# Substitutions in a minibinder against an ASCH domain protein

The target is an ASCH domain-containing protein from Pseudonocardia.

Target sequence: MSLDWASVLDRYRGGRTVRPLVGSSTLRVEVDGDALVVTQRLWRAEVTRSELQVALDLLGDRGAQVGAVGFSEELRRHYSGGPQVQPTCSRTPNLSAVVLVDLGHLRV

Starting binder sequence: MSREEIKRAAESLLAEVQRMLKERGEYMSEEAYRILYRIVVRNPSLSLEEVLRIYNQIVDRDV

Modelled complex:
């Protein structure tokens, strides 16, 4: 299943506040070129079209039997490929899941 | 080590942290940088891996 990237860009073009998977903070999602930028008080991070497509493909292979937190952990394993070191693990798995929830592909 | 040498080492170490984060599409805020800077100058023996771990602990407290 291919992401409808034009719809993704339309949704986030003016910026959009979204909820994290865990906790009560707020995240801001905006478009920057061919990527989404997620901003929080202490950091900002990019999620590319290809990263979201990888997440969507993995979700399709697994089915919707895990919640969003569990799915983000599956993604973390996929992106790491090897040793799971917290300092080297990007926010891409978490943020991909956040965006997929907001797009309606993944349930909390 | 002199105070100036400690400060230069801290700046160099944080520049490395910023480069590693940038390769993964992440940028720390000015506030996060200042917090890490204070920790690194107070603990000049910290390795890059240890500083990255501290960074993640700090930023994950607010998410």
């Amino acid at each position: 299943m291919s992401l409808d990237w034009a719809s993704v860009l339309d949704r986030y073009r003016g910026g959009r506040t979204v909820r994290p998977l865990v906790g009560s903070s707020t995240l801001r999602v905006e478009v920057d070129g061919d990527a989404l930028v997620v901003t929080q008080r202490l950091w900002r991070a990019e999620v590319t079209r290809s990263e979201l497509q990888v997440a969507l493909d993995l979700l399709g292979d697994r089915g919707a039997q895990v919640g969003a937190v569990g799915f983000s952990e599956e993604l973390r394993r996929h992106y790491s490929g090897g040793p799971q070191v917290q300092p080297t693990c990007s926010r891409t798995p978490n943020l991909s899941a956040v965006v997929l929830v907001d797009l309606g592909h993944l349930r909390v | 080590m002199s105070r100036e040498e400690i400060k230069r080492a801290a700046e160099s170490l944080l520049a490395e942290v910023q480069r590693m984060l940038k390769e993964r599409g992440e940028y720390m805020s000015e506030e996060a940088y200042r917090i890490l800077y204070r920790i690194v100058v107070r603990n000049p023996s910290l390795s890059l891996e240890e500083v990255l771990r501290i960074y993640n602990q700090i930023v994950d407290r607010d998410v």

Every structure and binding outcome here comes from computation, not from experiment.

## 1. Positions 58 and 62

The first mutant combines I to N at position 58 with D to H at position 62, and is predicted to bind far worse than its parent, the starting design. In the parent's third helix, I58 grazes target L42 and D62 forms a salt bridge with target R41. The mutant has no reliable pose, so the cause is unclear.

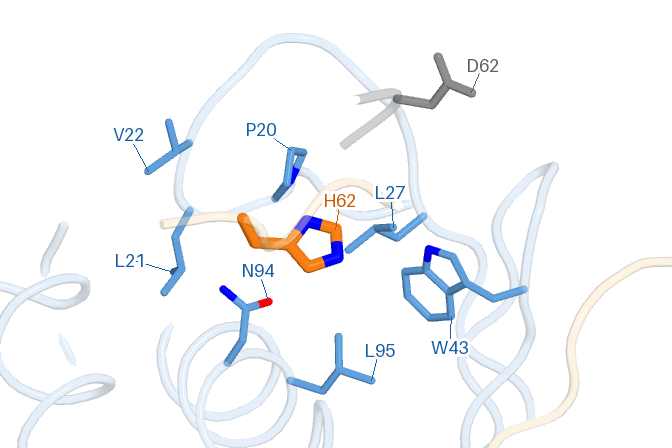
D to H at position 62, overlaid on the parent's pose near target L21, W43 and N94, with the old side chain gray, the new one orange and target residues blue. Throughout, dashed lines are the polar contacts of just the one model drawn; the text counts only contacts that most of the models share.

## 2. Positions 26 and 62

E to W at position 26, with D to Q at position 62, is predicted to be strongly deleterious. In the parent, E26 sits on the binder's strand, lying against target A45 and pairing with target R91. Both substitutions remove an acid that faces an arginine, but no dependable complex emerges to show which matters.

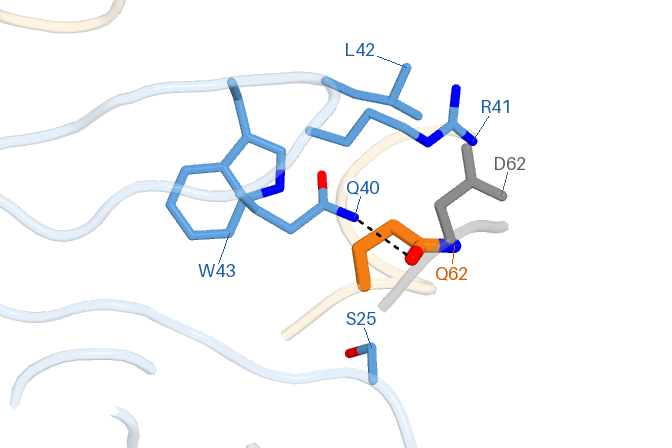
D to Q at position 62, with target Q40, R41 and W43.

## 3. Positions 24 and 55

With R to E at position 24 and Y to A at position 55, predicted binding is much worse. The parent's R24, in the first helix, lies along target T88 and S90 and hydrogen bonds to the T88 backbone, which glutamate is poorly equipped to do. Binder Y55 only brushes the target, though its ring may support the fold. The mutant's placement is uncertain.

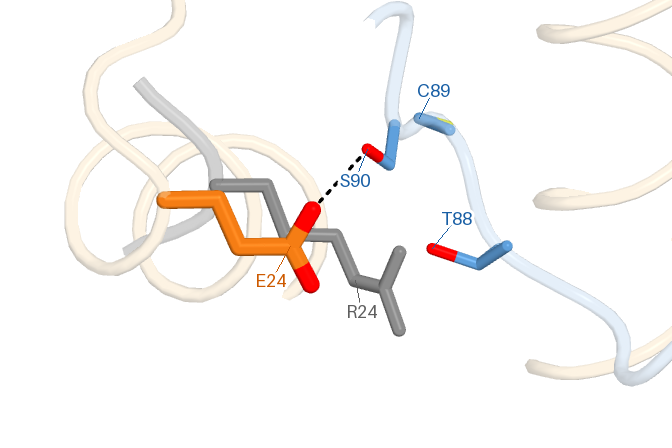
R to E at position 24, with target T88, C89 and S90.

## 4. Positions 26 and 63

This mutant carries E to Y at position 26 and V to Q at position 63, and is predicted to bind far worse. Binder Y26 still meets target A45 and hydrogen bonds to the target's C89 backbone, but loses the salt bridge to R91. Nearby, binder R24 stops packing against target T88 and S90, suggesting that the ring disturbs its surroundings. The binder's last residue makes only glancing contact in either form.

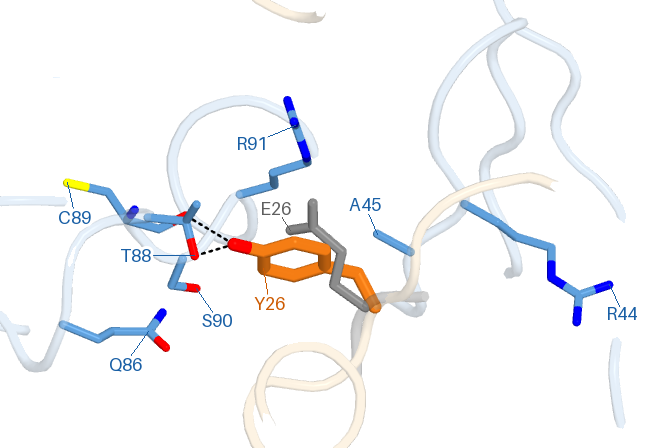
E to Y at position 26, with target A45, C89 and R91.

## 5. Positions 27 and 52

Y to D at position 27 and L to I at position 52 are together predicted to be neutral, so the parent stays. Binder D27 keeps the backbone hydrogen bond to target R44 and trades ring packing for a salt bridge with it. Backbone pairing needs no particular side chain, which may explain the tolerance. Binder I52 retains contact with target P87 and adds T88.

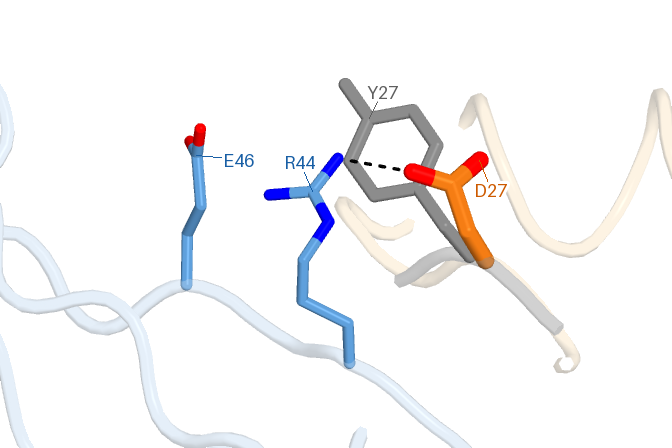
Y to D at position 27, with target R44 and E46.

## 6. Positions 28 and 55

Much worse binding is predicted for M to E at position 28 with Y to D at position 55. Both binder residues previously had little target contact, and both now form salt bridges with target R91. However, the pose shifts, breaking the hydrogen bonds from binder G25 to target E46 and from binder R24 to target T88. The new charge pairs seem poor compensation.

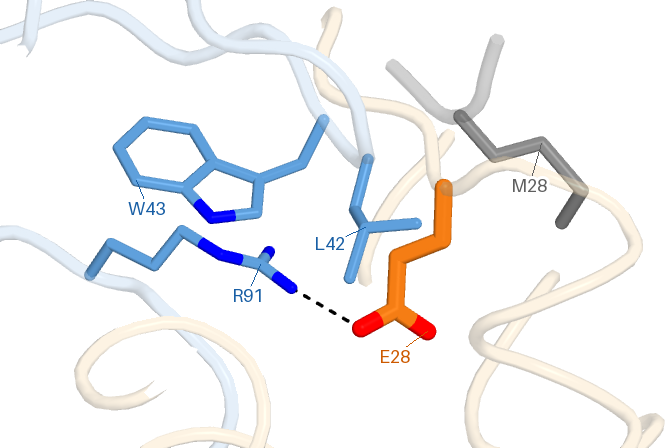
M to E at position 28, with target L42, W43 and R91.

## 7. Positions 27 and 31

Pairing Y to E at position 27 with E to D at position 31 leaves predicted binding about the same. The backbone bond from binder position 27 to target R44 survives again. In the binder's second helix, the shorter D31 gives up a salt bridge to target R41 and packing against L42, with no evident net cost.

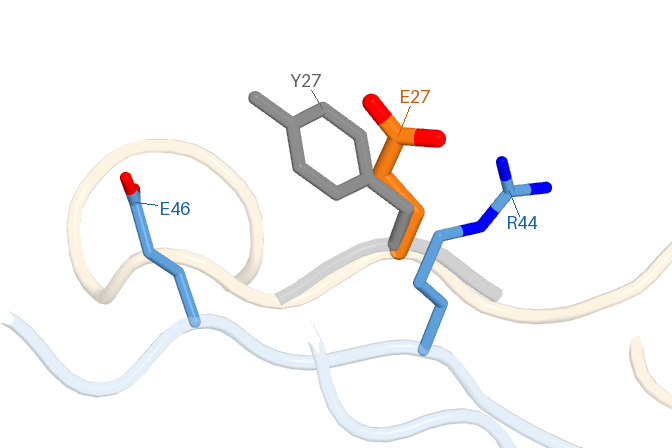
Y to E at position 27, with target R44 and E46.

## 8. Positions 28 and 31

The mutant with M to Y at position 28 and E to Y at position 31 is predicted to bind worse. Binder Y28 contacts the target as lightly as methionine does, while Y31 rests against target R41 and L42 without a complementary charge. Binder R24 also loses its packing against target T88 and S90, so the added bulk may unsettle the fit.

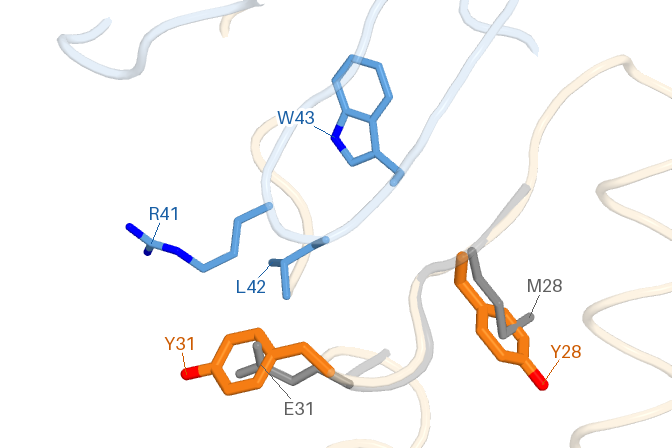
M to Y at position 28 and E to Y at position 31, with target R41, L42 and W43.

## 9. Positions 24 and 26

R to L at position 24, alongside E to Q at position 26, is predicted to be highly deleterious. Binder L24 touches target C89, but its side chain cannot hydrogen bond to T88. Binder Q26 bonds to the target's C89 backbone and stays against R91 without a salt bridge. The pose moves, plausibly because two polar anchors go at once.

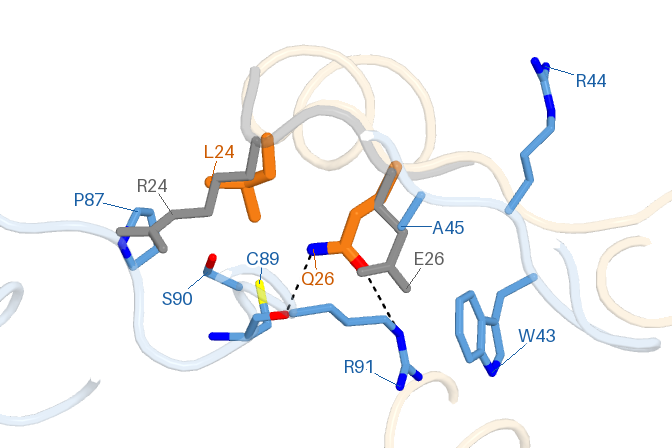
R to L at position 24 and E to Q at position 26, with target C89, S90 and R91.

## 10. Positions 24 and 52

R to N at position 24 plus L to E at position 52 is predicted to be roughly neutral. Binder N24 holds on to target S90 but not T88, and binder E52 lets go of target P87. A new backbone bond between binder V63 and target L21 may offset these losses. The arginine therefore appears replaceable in some settings.

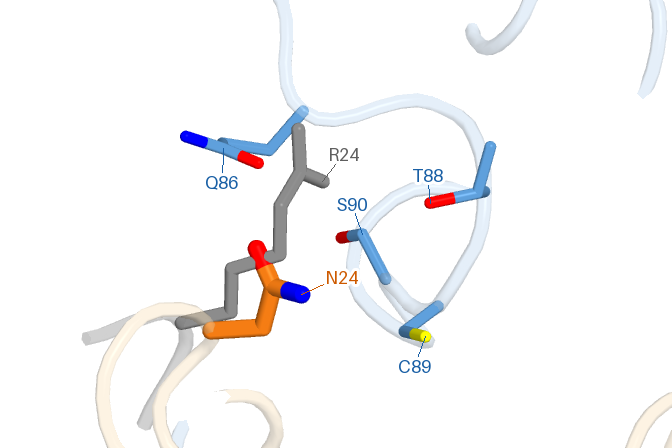
R to N at position 24, with target T88, C89 and S90.

## 11. Positions 32 and 62

With A to M at position 32 and D to G at position 62, the mutant is predicted to bind better and becomes the parent. Binder M32 extends alanine's contact with target L42 to W43, a good match for a flexible hydrophobic side chain. Binder G62 exchanges the salt bridge with target R41 for a backbone hydrogen bond to S25, perhaps helped by glycine's conformational freedom.

Elsewhere, binder R24 gains a bond to the target's C89 backbone, and binder E26 swaps its salt bridge for hydrogen bonds to target S90 and the R91 backbone. Neither substitution can be credited alone.

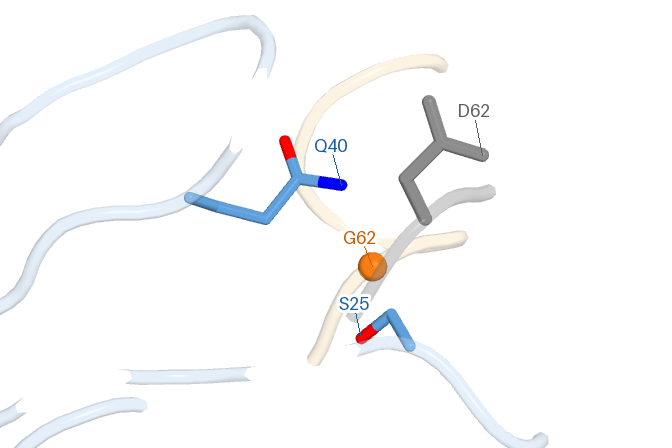
D to G at position 62, with the old binder overlaid on the new pose beside target S25 and Q40.

## 12. Positions 24 and 60

Two conservative substitutions, R to K at position 24 and D to E at position 60, are predicted to bind worse than the new parent. Binder K24 keeps contact with target S90 but loses the bonds to the T88 and C89 backbone. Binder E60 loses aspartate's salt bridge to target R91 and hydrogen bond to N94. Both charges are preserved, so shape and reach probably matter.

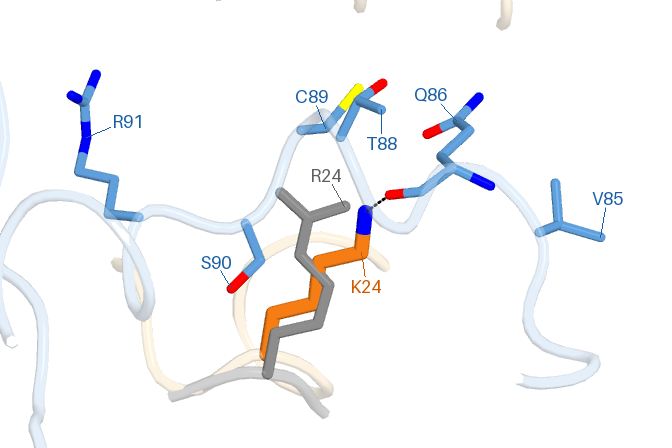
R to K at position 24, with target T88, C89 and S90.

## 13. Positions 20 and 59

M to A at position 20 and V to A at position 59 are jointly predicted to be beneficial, and this mutant becomes the parent. Binder position 20, in the first helix, has no lasting target contact before or after. Binder A59 keeps valine's packing against target W43 and R91 and adds a backbone hydrogen bond to W43, possibly because a smaller side chain allows a closer approach. Binder E26 also regains its salt bridge with target R91. An indirect contribution from position 20 remains possible.

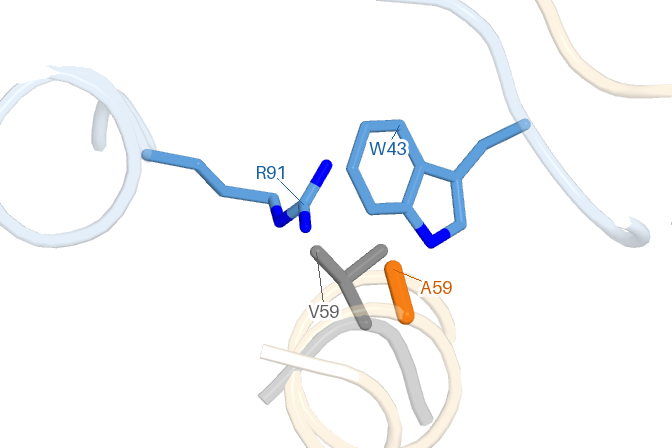
V to A at position 59, with target W43 and R91.

## 14. Positions 27 and 31

Predicted binding is worse with Y to F at position 27 and E to Q at position 31. Binder F27 keeps the backbone bond to target R44 and packs against it. Binder Q31 reduces the salt bridge with target R41 to a hydrogen bond, and binder N56, A59 and D60 lose their packing against target R91. Since mutant 7 tolerates losing that bridge, the loosened third helix may matter more.

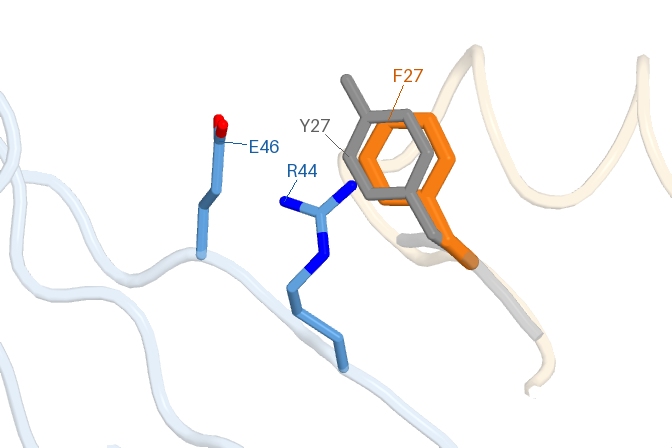
Y to F at position 27, with target R44 and E46.

## 15. Positions 31 and 60

The combination of E to L at position 31 and D to E at position 60 is predicted to bind far worse. Binder L31 offers target R41 and L42 only packing. Binder E60 has no stable target contact, and the bonds from binder A59 to target W43 and from binder R24 to target T88 disappear. As in mutant 12, the longer acid seems ill suited to position 60.

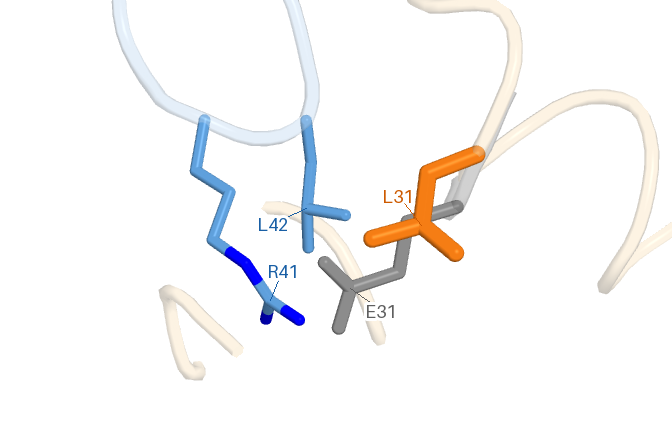
E to L at position 31, with target R41 and L42.

## 16. Positions 24 and 26

R to E at position 24 with E to I at position 26 is predicted to be severely deleterious. The pair removes the side chains that bond to the target's T88 and C89 backbone and pair with its R91. Those losses are a plausible cause, though the modelled pose is too uncertain to show new contacts.

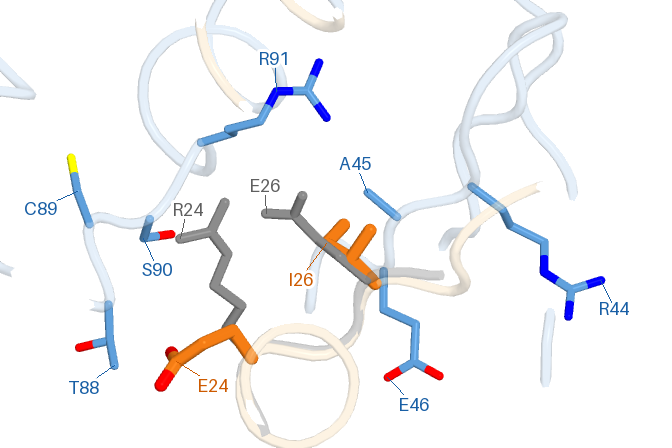
R to E at position 24 and E to I at position 26, overlaid on the parent's pose near target A45, T88, C89 and R91.

## 17. Positions 60 and 63

A mutant bearing D to G at position 60 and V to L at position 63 is predicted to bind worse. Binder G60 has no side chain to engage target R91 or N94. The parent's V63 nestles against target W43, N94 and L95, whereas L63 only skims the surface. Binder A59 also loses its packing, suggesting that the helix end is less well seated.

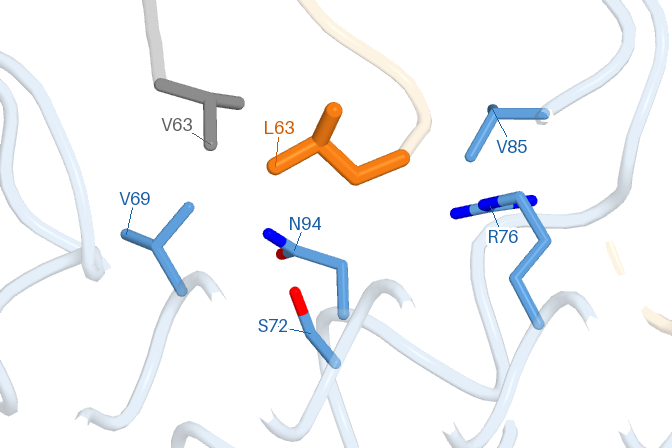
V to L at position 63, with the old binder overlaid on the new pose near target R76, V85 and N94.

## The best design and what the target favors

Mutant 13 is the best overall. It carries A20, M32, A59 and G62, has a confidently modelled interface, and is predicted to bind far better than the starting design.

Final binder sequence: MSREEIKRAAESLLAEVQRALKERGEYMSEEMYRILYRIVVRNPSLSLEEVLRIYNQIADRGV

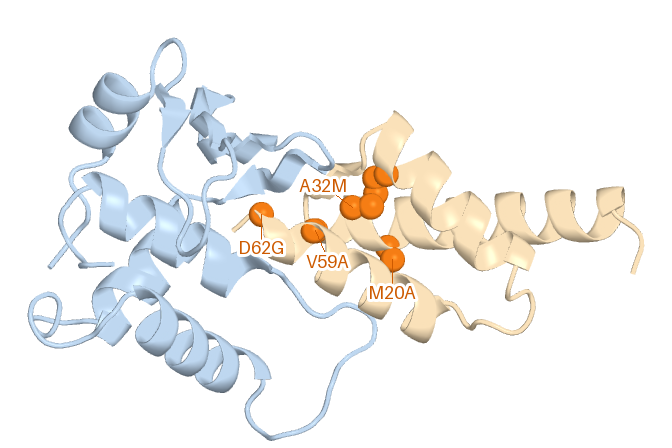
The final complex, with the target pale blue, the binder pale orange and side chains that differ from the start as orange spheres.

The predictions favor a binder whose G25, Y27 and S29 pair backbone to backbone with target E46, R44 and L42. Within that stretch, position 27 also accepts an acid.

Around target R91, they favor glutamate at binder position 26 and aspartate at 60. Every mutant replacing either is predicted to bind worse, though each has a second substitution. Arginine at binder position 24 suits the backbone of the target's T88 to S90 loop, with asparagine tolerated in one pairing. An acid is preferred at binder position 31, beside target R41.

Near target L42 and W43, the predictions favor methionine at binder position 32, a small side chain at 59 and valine at 63, with glycine at 62 bonding to target S25. They argue against bulky hydrophobic residues at 26 or 31, glutamate at 24 or 60, replacing M28 or Y55, and adding salt bridges at the expense of backbone pairing.